# Substitutions in an antibody Fv modelled against the exodeoxyribonuclease 7 small subunit

The target was the exodeoxyribonuclease 7 small subunit from Alphaproteobacteria.

Target sequence: MSETKRPEVASLSFEDALAELEQIVRGLESGQQKLEDAISAYERGAALRRHCEAKLAEAEARVAAIVEQADGGLGLRPLE

Starting Fv, numbered sequentially along each chain: VH: QVQLVQSGAEVKKPGASVKVSCKASGYTFTKSFINWMRQAPGQGLEWMGWINTSNGTATYADKFQGRVTFTLDTSISTAYMELSRLRSDDTAVYYCAREDFKKLEGFDYWGQGTLVTVSS VL: DVVMTQSPLSLPVTLGQPASISCRSSQSIDSFFGLIKLHWYLQKPGQSPQLLIYLVSNRASGVPDRFSGSGSGTDFTLKISRVEAEDVGVYYCMQEGSRTSTFGQGTKLEIK

All structures and effects described here were computed, and none was confirmed by experiment.

## 1. Heavy Lys102→Arg and light Ser98→Asp

Heavy Lys102, in CDR-H3, lay against target Glu15 and Ala19 and formed a salt bridge with Asp16. Light Ser98, in CDR-L3, grazed target Val25, Arg26 and Glu29. The predicted effect of replacing both was strongly negative relative to the start. No reliable binding mode emerged. Arginine may have fitted the lysine's site poorly, or aspartate may have been repelled by target Glu29.

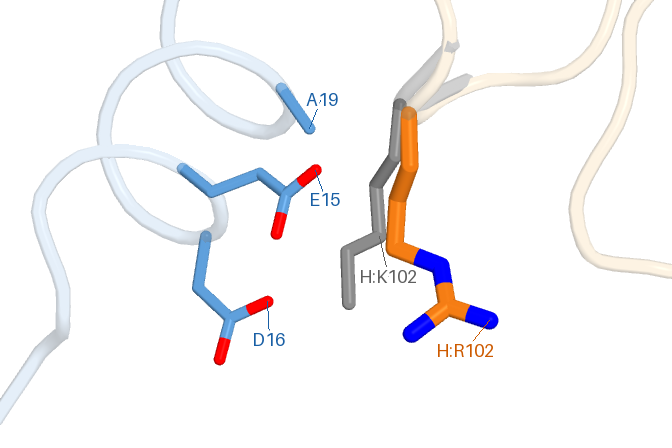
Heavy Lys102→Arg on the earlier pose near target Glu15, Asp16 and Ala19, with the old side chain gray, the new one orange and target residues blue. Dashes in these pictures mark polar contacts in a single prediction; the discussion ignores those that don't recur across predictions.

## 2. Light Phe32→Met

Light Phe32, in CDR-L1, rested on the helical target residues Leu18 and Glu22. Methionine here was predicted to destabilize the complex greatly, leaving the Fv's placement uncertain. Since methionine is also hydrophobic, the flat, rigid shape of the ring probably mattered.

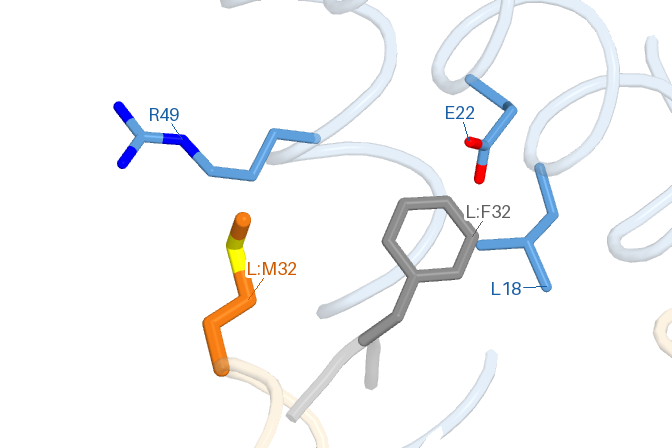
Light Phe32→Met on the earlier pose, with target Leu18, Glu22 and Arg49.

## 3. Light Phe32→Tyr and light Ser98→Arg

This mutant added a hydroxyl to the ring over target Leu18 and Glu22, and put arginine in place of the serine beside target Val25, Arg26 and Glu29. The calculation strongly disfavored it and gave no dependable pose. Burial of the hydroxyl or repulsion from target Arg26 could each have been responsible.

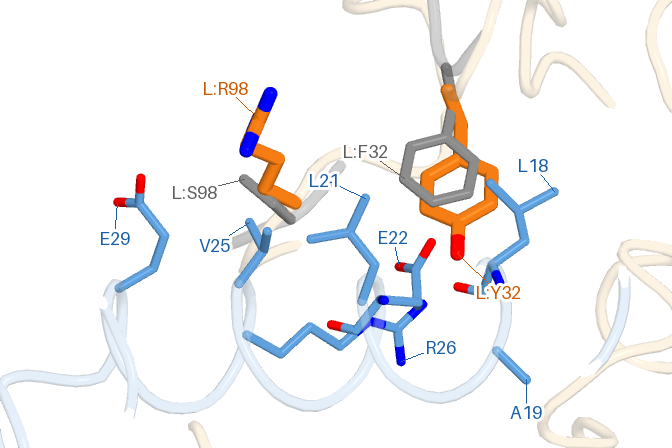
Light Phe32→Tyr and Ser98→Arg on the earlier pose, near target Leu18, Glu22, Arg26 and Glu29.

## 4. Light Lys37→Gln

Light Lys37, in CDR-L1, made a salt bridge with target Glu22 but also sat near the like charge of target Arg26. Neutral glutamine had a large negative predicted effect. Its contacts could not be assigned, but the result suggested that the salt bridge was worth more than the nearby repulsion cost.

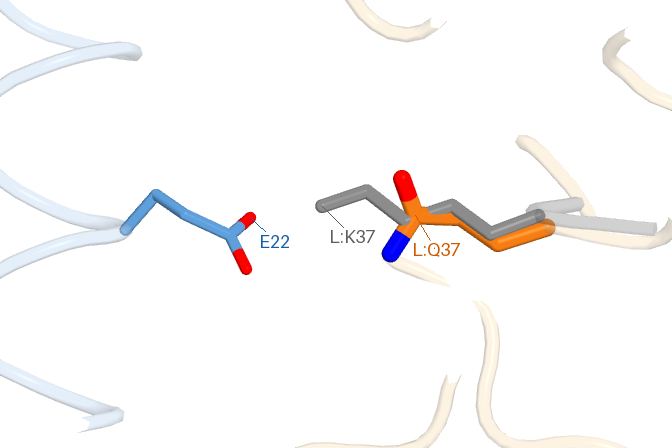
Light Lys37→Gln on the earlier pose, with target Glu22.

## 5. Heavy Trp50→Pro

Heavy Trp50, in CDR-H2, lay against target Arg26. Proline was disfavored by the calculation. It made no lasting contact with the target, and the Fv adopted a different pose. Losing a broad aromatic surface beside the arginine was a likely cause, although proline may also have strained the backbone.

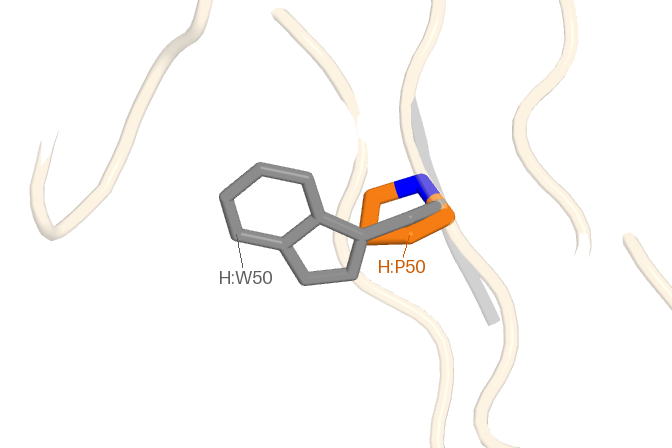
Heavy Trp50→Pro, with the old binder laid onto the new pose and no target residue near enough to draw.

## 6. Light Phe32→Tyr and light Phe33→Met

Light Phe32 covered target Leu18 and Glu22, while its neighbor Phe33 nestled among target Leu18, Leu21, Arg49, Cys52 and Glu53. Changing both was predicted to destabilize the complex severely, and no trustworthy pose remained. This partly hydrophobic patch may prefer nonpolar rings, though the two substitutions could not be judged separately.

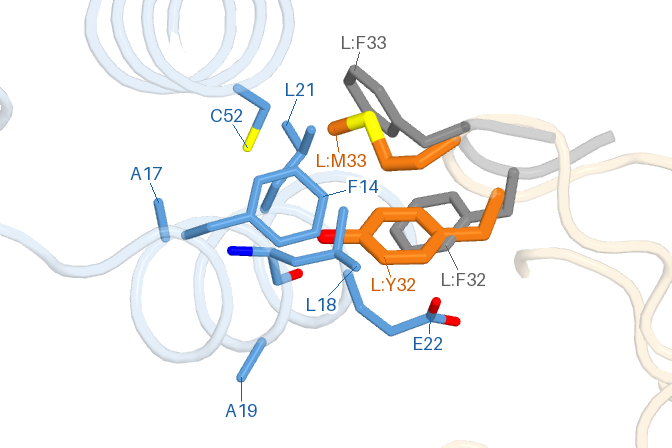
Light Phe32→Tyr and Phe33→Met on the earlier pose, near target Leu18, Leu21, Glu22 and Cys52.

## 7. Light Gly97→Glu and light Arg99→Ile

In CDR-L3, light Gly97 brushed target Arg26, and light Arg99 just reached target Glu29. The predicted effect of this pair was strongly negative, with no clear binding mode. There may have been too little room for a side chain at light position 97, or the positive charge near target Glu29 may have been missed.

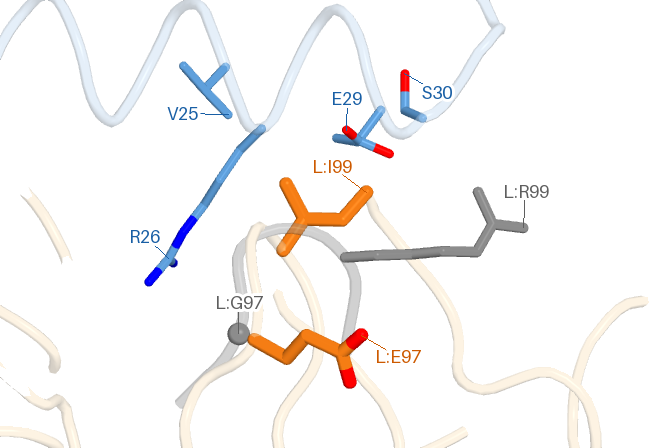
Light Gly97→Glu and Arg99→Ile on the earlier pose, with target Val25, Arg26, Glu29 and Ser30.

## 8. Light Gly97→Tyr and light Ser98→Trp

Large aromatics replaced two small residues that had only skimmed the target, the glycine at Arg26 and the serine at Val25, Arg26 and Glu29. The mutant was heavily disfavored by the calculation. It could not be placed reliably, perhaps because the rings crowded CDR-L3 against the target helix.

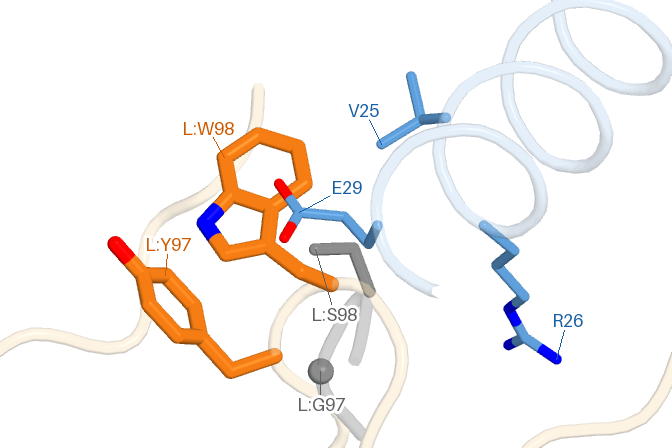
Light Gly97→Tyr and Ser98→Trp on the earlier pose, with target Val25, Arg26 and Glu29.

## 9. Light Phe33→Asn and light Gly97→Arg

Light Phe33 spanned target Leu18, Leu21, Arg49, Cys52 and Glu53, and light Gly97 lay at the edge of target Arg26. Together the substitutions were predicted to destabilize the complex greatly, and the pose became uncertain. Asparagine would give up hydrophobic contact, while arginine would bring bulk and like charge toward target Arg26. Either might have sufficed.

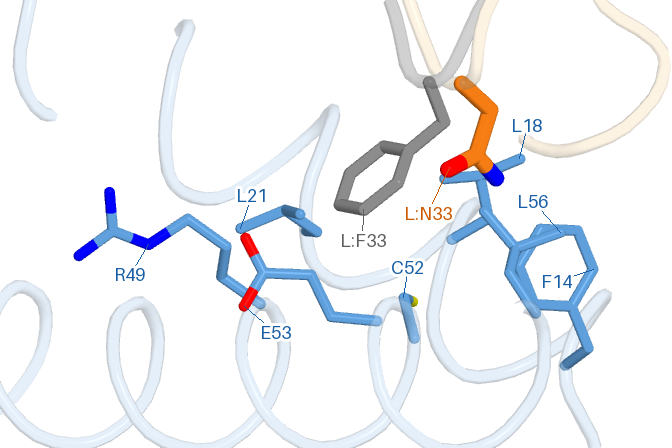
Light Phe33→Asn on the earlier pose, near target Leu18, Leu21, Arg49, Cys52 and Glu53.

## 10. Heavy Ala58→Thr and heavy Leu104→Phe

Heavy Ala58, in CDR-H2, made a backbone hydrogen bond to target Gln32, a loop residue. Heavy Leu104, in CDR-H3, scarcely reached target Leu18. The predicted effect was positive, and this mutant replaced the start as the best design so far.

Heavy Phe104 now pressed against target Leu18 and Glu22, whereas heavy Thr58 lost the hydrogen bond and only grazed target Ser30. Heavy Glu99 also came near the like charge of target Glu22. The ring's fuller packing plausibly outweighed these costs, but neither substitution was tested alone.

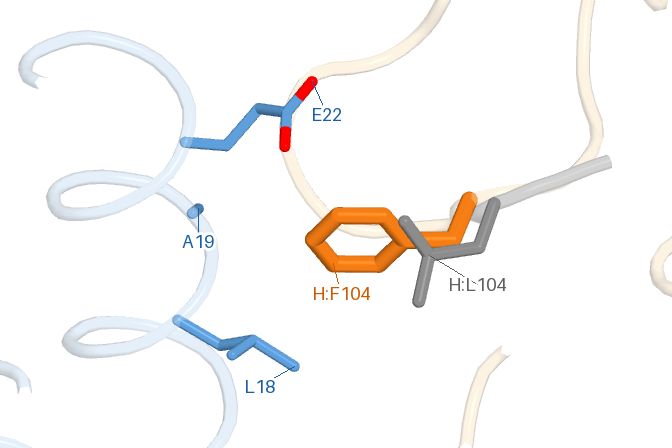
Heavy Leu104→Phe, with target Leu18, Ala19 and Glu22.

## 11. Heavy Phe33→Tyr, light Ile29→Leu and light Lys37→Phe

Heavy Phe33, in CDR-H1, leaned on target Gln23 and Arg26. Light Ile29 had no persistent target contact, and light Lys37 paired with target Glu22. Against mutant 10, the calculation strongly disfavored the combination and yielded no reliable pose. Loss of the salt bridge was the leading suspect, given the similar result in mutant 4.

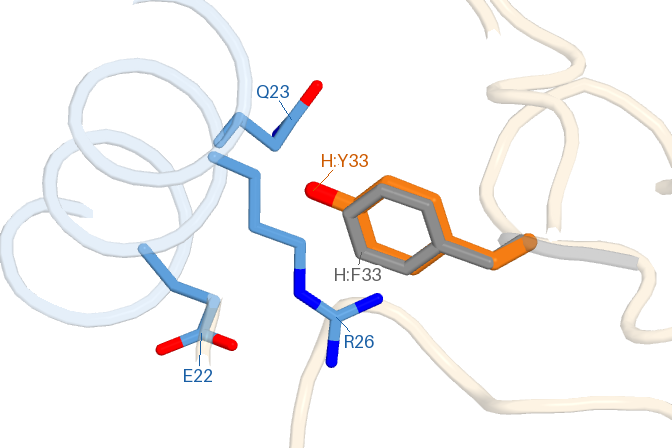
Heavy Phe33→Tyr on the earlier pose, with target Glu22, Gln23 and Arg26.

## 12. Heavy Phe104→Arg

In mutant 10, heavy Phe104 covered target Leu18 and Glu22. Arginine was predicted to stabilize the complex, making this the best design so far. It kept the contact with Leu18 and added a salt bridge to Glu22. An aliphatic stem with a charged tip apparently suited this boundary between hydrophobic and acidic surface.

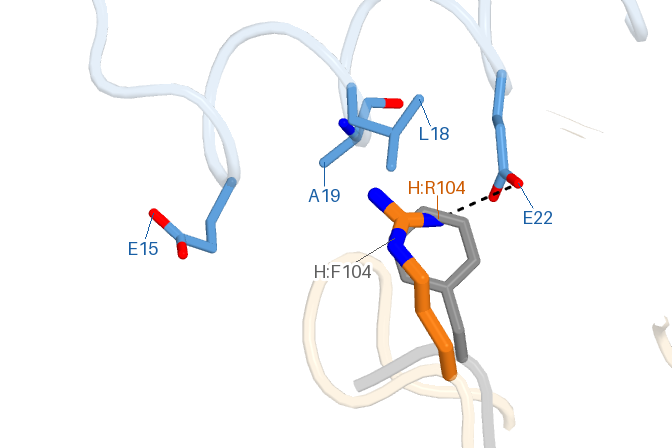
Heavy Phe104→Arg, with target Glu15, Leu18, Ala19 and Glu22.

## 13. Heavy Phe33→Tyr

The ring against target Gln23 and Arg26 gained a hydroxyl, this time as the sole substitution. The predicted effect was about neutral, so mutant 12 was retained. Tyrosine stayed against target Arg26 but no longer rested on Gln23, suggesting that the hydroxyl was tolerated without adding much.

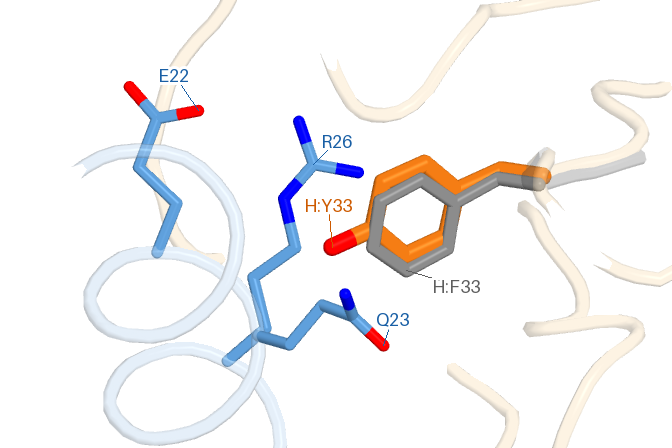
Heavy Phe33→Tyr, with target Glu22, Gln23 and Arg26.

## 14. Heavy Ser54→Arg, light Ser98→Gly and light Arg99→Gly

Heavy Ser54, in CDR-H2, hydrogen-bonded to target Gln23. Light Ser98 grazed target Val25, Arg26 and Glu29, and light Arg99 grazed the same glutamate. The three substitutions were predicted to destabilize the complex relative to mutant 12.

Heavy Arg54 kept the hydrogen bond, and both glycines retained glancing contacts, so the contacts explained little. A run of glycines may have made CDR-L3 too flexible.

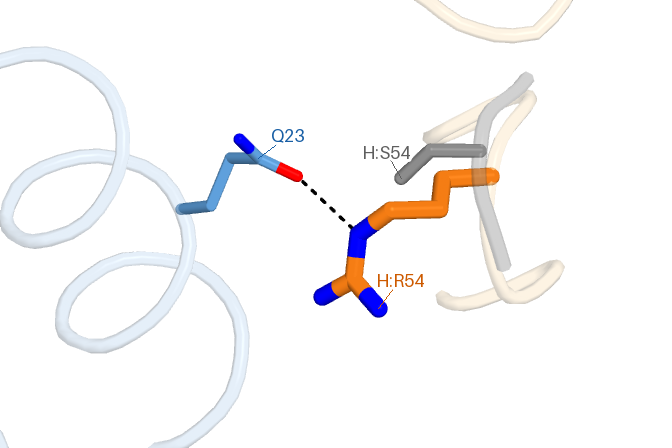
Heavy Ser54→Arg, with target Gln23.

## 15. Heavy Phe33→Tyr, heavy Arg104→Phe and light Glu96→Asn

Heavy Phe33 lay on target Gln23 and Arg26, and heavy Arg104 touched target Leu18 while pairing with Glu22. Light Glu96, in CDR-L3, formed a salt bridge with target Arg26. The calculation favored this mutant over mutant 12, and it became the best design so far.

Heavy Tyr33 now hydrogen-bonded to target Glu22 while staying against Arg26, and heavy Phe104 covered target Leu18 and Glu22. Light Asn96 only brushed target Arg26. Elsewhere, heavy Lys102 gained contact with target Ala19, and heavy Ser54 lost its bond to target Gln23.

The gain came despite the loss of two salt bridges. Tyrosine alone had been neutral, and phenylalanine had trailed arginine, so the benefit probably came from light Asn96 or from the combination. Removing an acid may have made the site more welcoming to target Glu22.

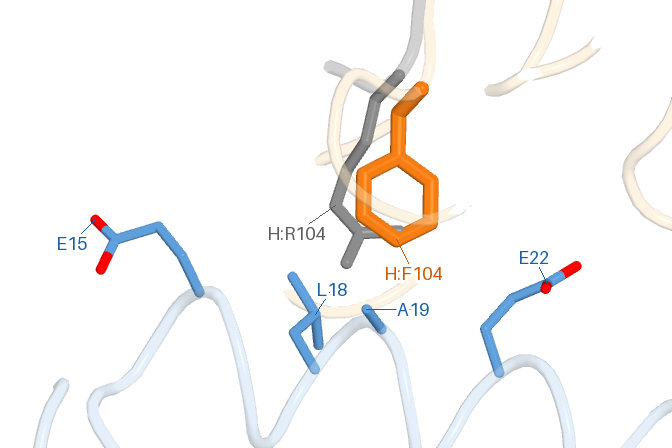
Heavy Arg104→Phe, with target Glu15, Leu18, Ala19 and Glu22.

## 16. Heavy Thr58→Gln and light Phe33→Asp

Heavy Thr58 lightly touched target Ser30 and Gln32, while light Phe33 sat among target Leu18, Leu21, Arg49, Cys52, Glu53 and Leu56. Compared with mutant 15, the predicted effect was strongly negative, with no dependable pose. Placing a carboxylate among leucines and beside target Glu53 seemed the likelier cause, although it was not isolated.

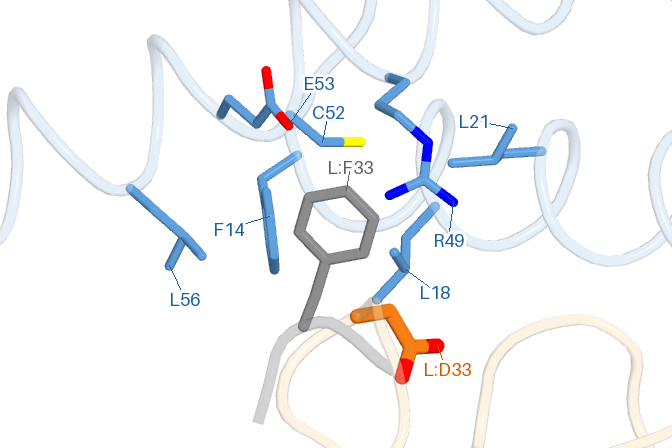
Light Phe33→Asp on the earlier pose, near target Leu18, Leu21, Arg49, Cys52, Glu53 and Leu56.

## What the predictions favored

Mutant 15 was the best design overall, differing from the start by heavy Phe33→Tyr, Ala58→Thr and Leu104→Phe, and light Glu96→Asn. The calculation favored it by a wide margin over the start, although its interface was predicted with only moderate confidence.

Final sequence: VH: QVQLVQSGAEVKKPGASVKVSCKASGYTFTKSYINWMRQAPGQGLEWMGWINTSNGTTTYADKFQGRVTFTLDTSISTAYMELSRLRSDDTAVYYCAREDFKKFEGFDYWGQGTLVTVSS VL: DVVMTQSPLSLPVTLGQPASISCRSSQSIDSFFGLIKLHWYLQKPGQSPQLLIYLVSNRASGVPDRFSGSGSGTDFTLKISRVEAEDVGVYYCMQNGSRTSTFGQGTKLEIK

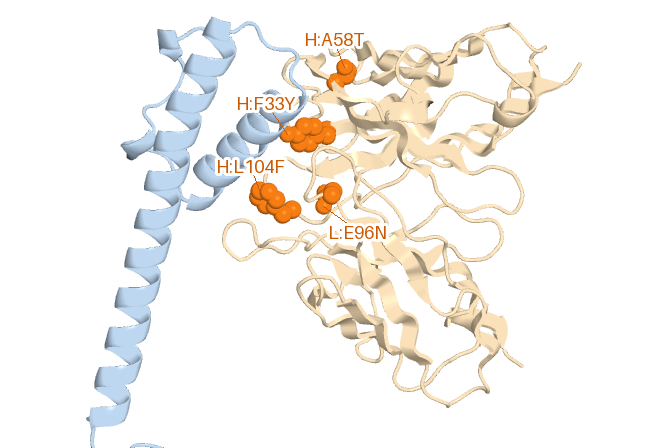
The final complex, with the target pale blue, the binder pale orange and side chains that differ from the start as orange spheres.

The predictions favored aromatic cover over the target's hydrophobic patch. Light Phe32 and Phe33 lay on target Leu18 and Leu21, with the latter ring reaching across to Cys52 and Leu56. Heavy position 104 did best with a side chain reaching both target Leu18 and Glu22: arginine won the direct comparison, while phenylalanine served in the best combination.

Along the polar surface, the favored design paired light Lys37 with target Glu22, heavy Lys102 with target Asp16, and heavy Glu99 with target Arg26. Heavy Tyr33 and Trp50 gave that arginine aromatic neighbors, heavy Asn52 and Phe101 held target Gln23, and light Arg99 lay against target Glu29. The salt bridge from light Glu96 was dispensable, at least in combination.

The clearest changes to avoid were losing the ring at light position 32, neutralizing light Lys37 and putting proline at heavy position 50. Mutants that replaced light Phe33, or put bulky or charged residues at light positions 97 and 98, were also strongly disfavored, though each carried more than one substitution.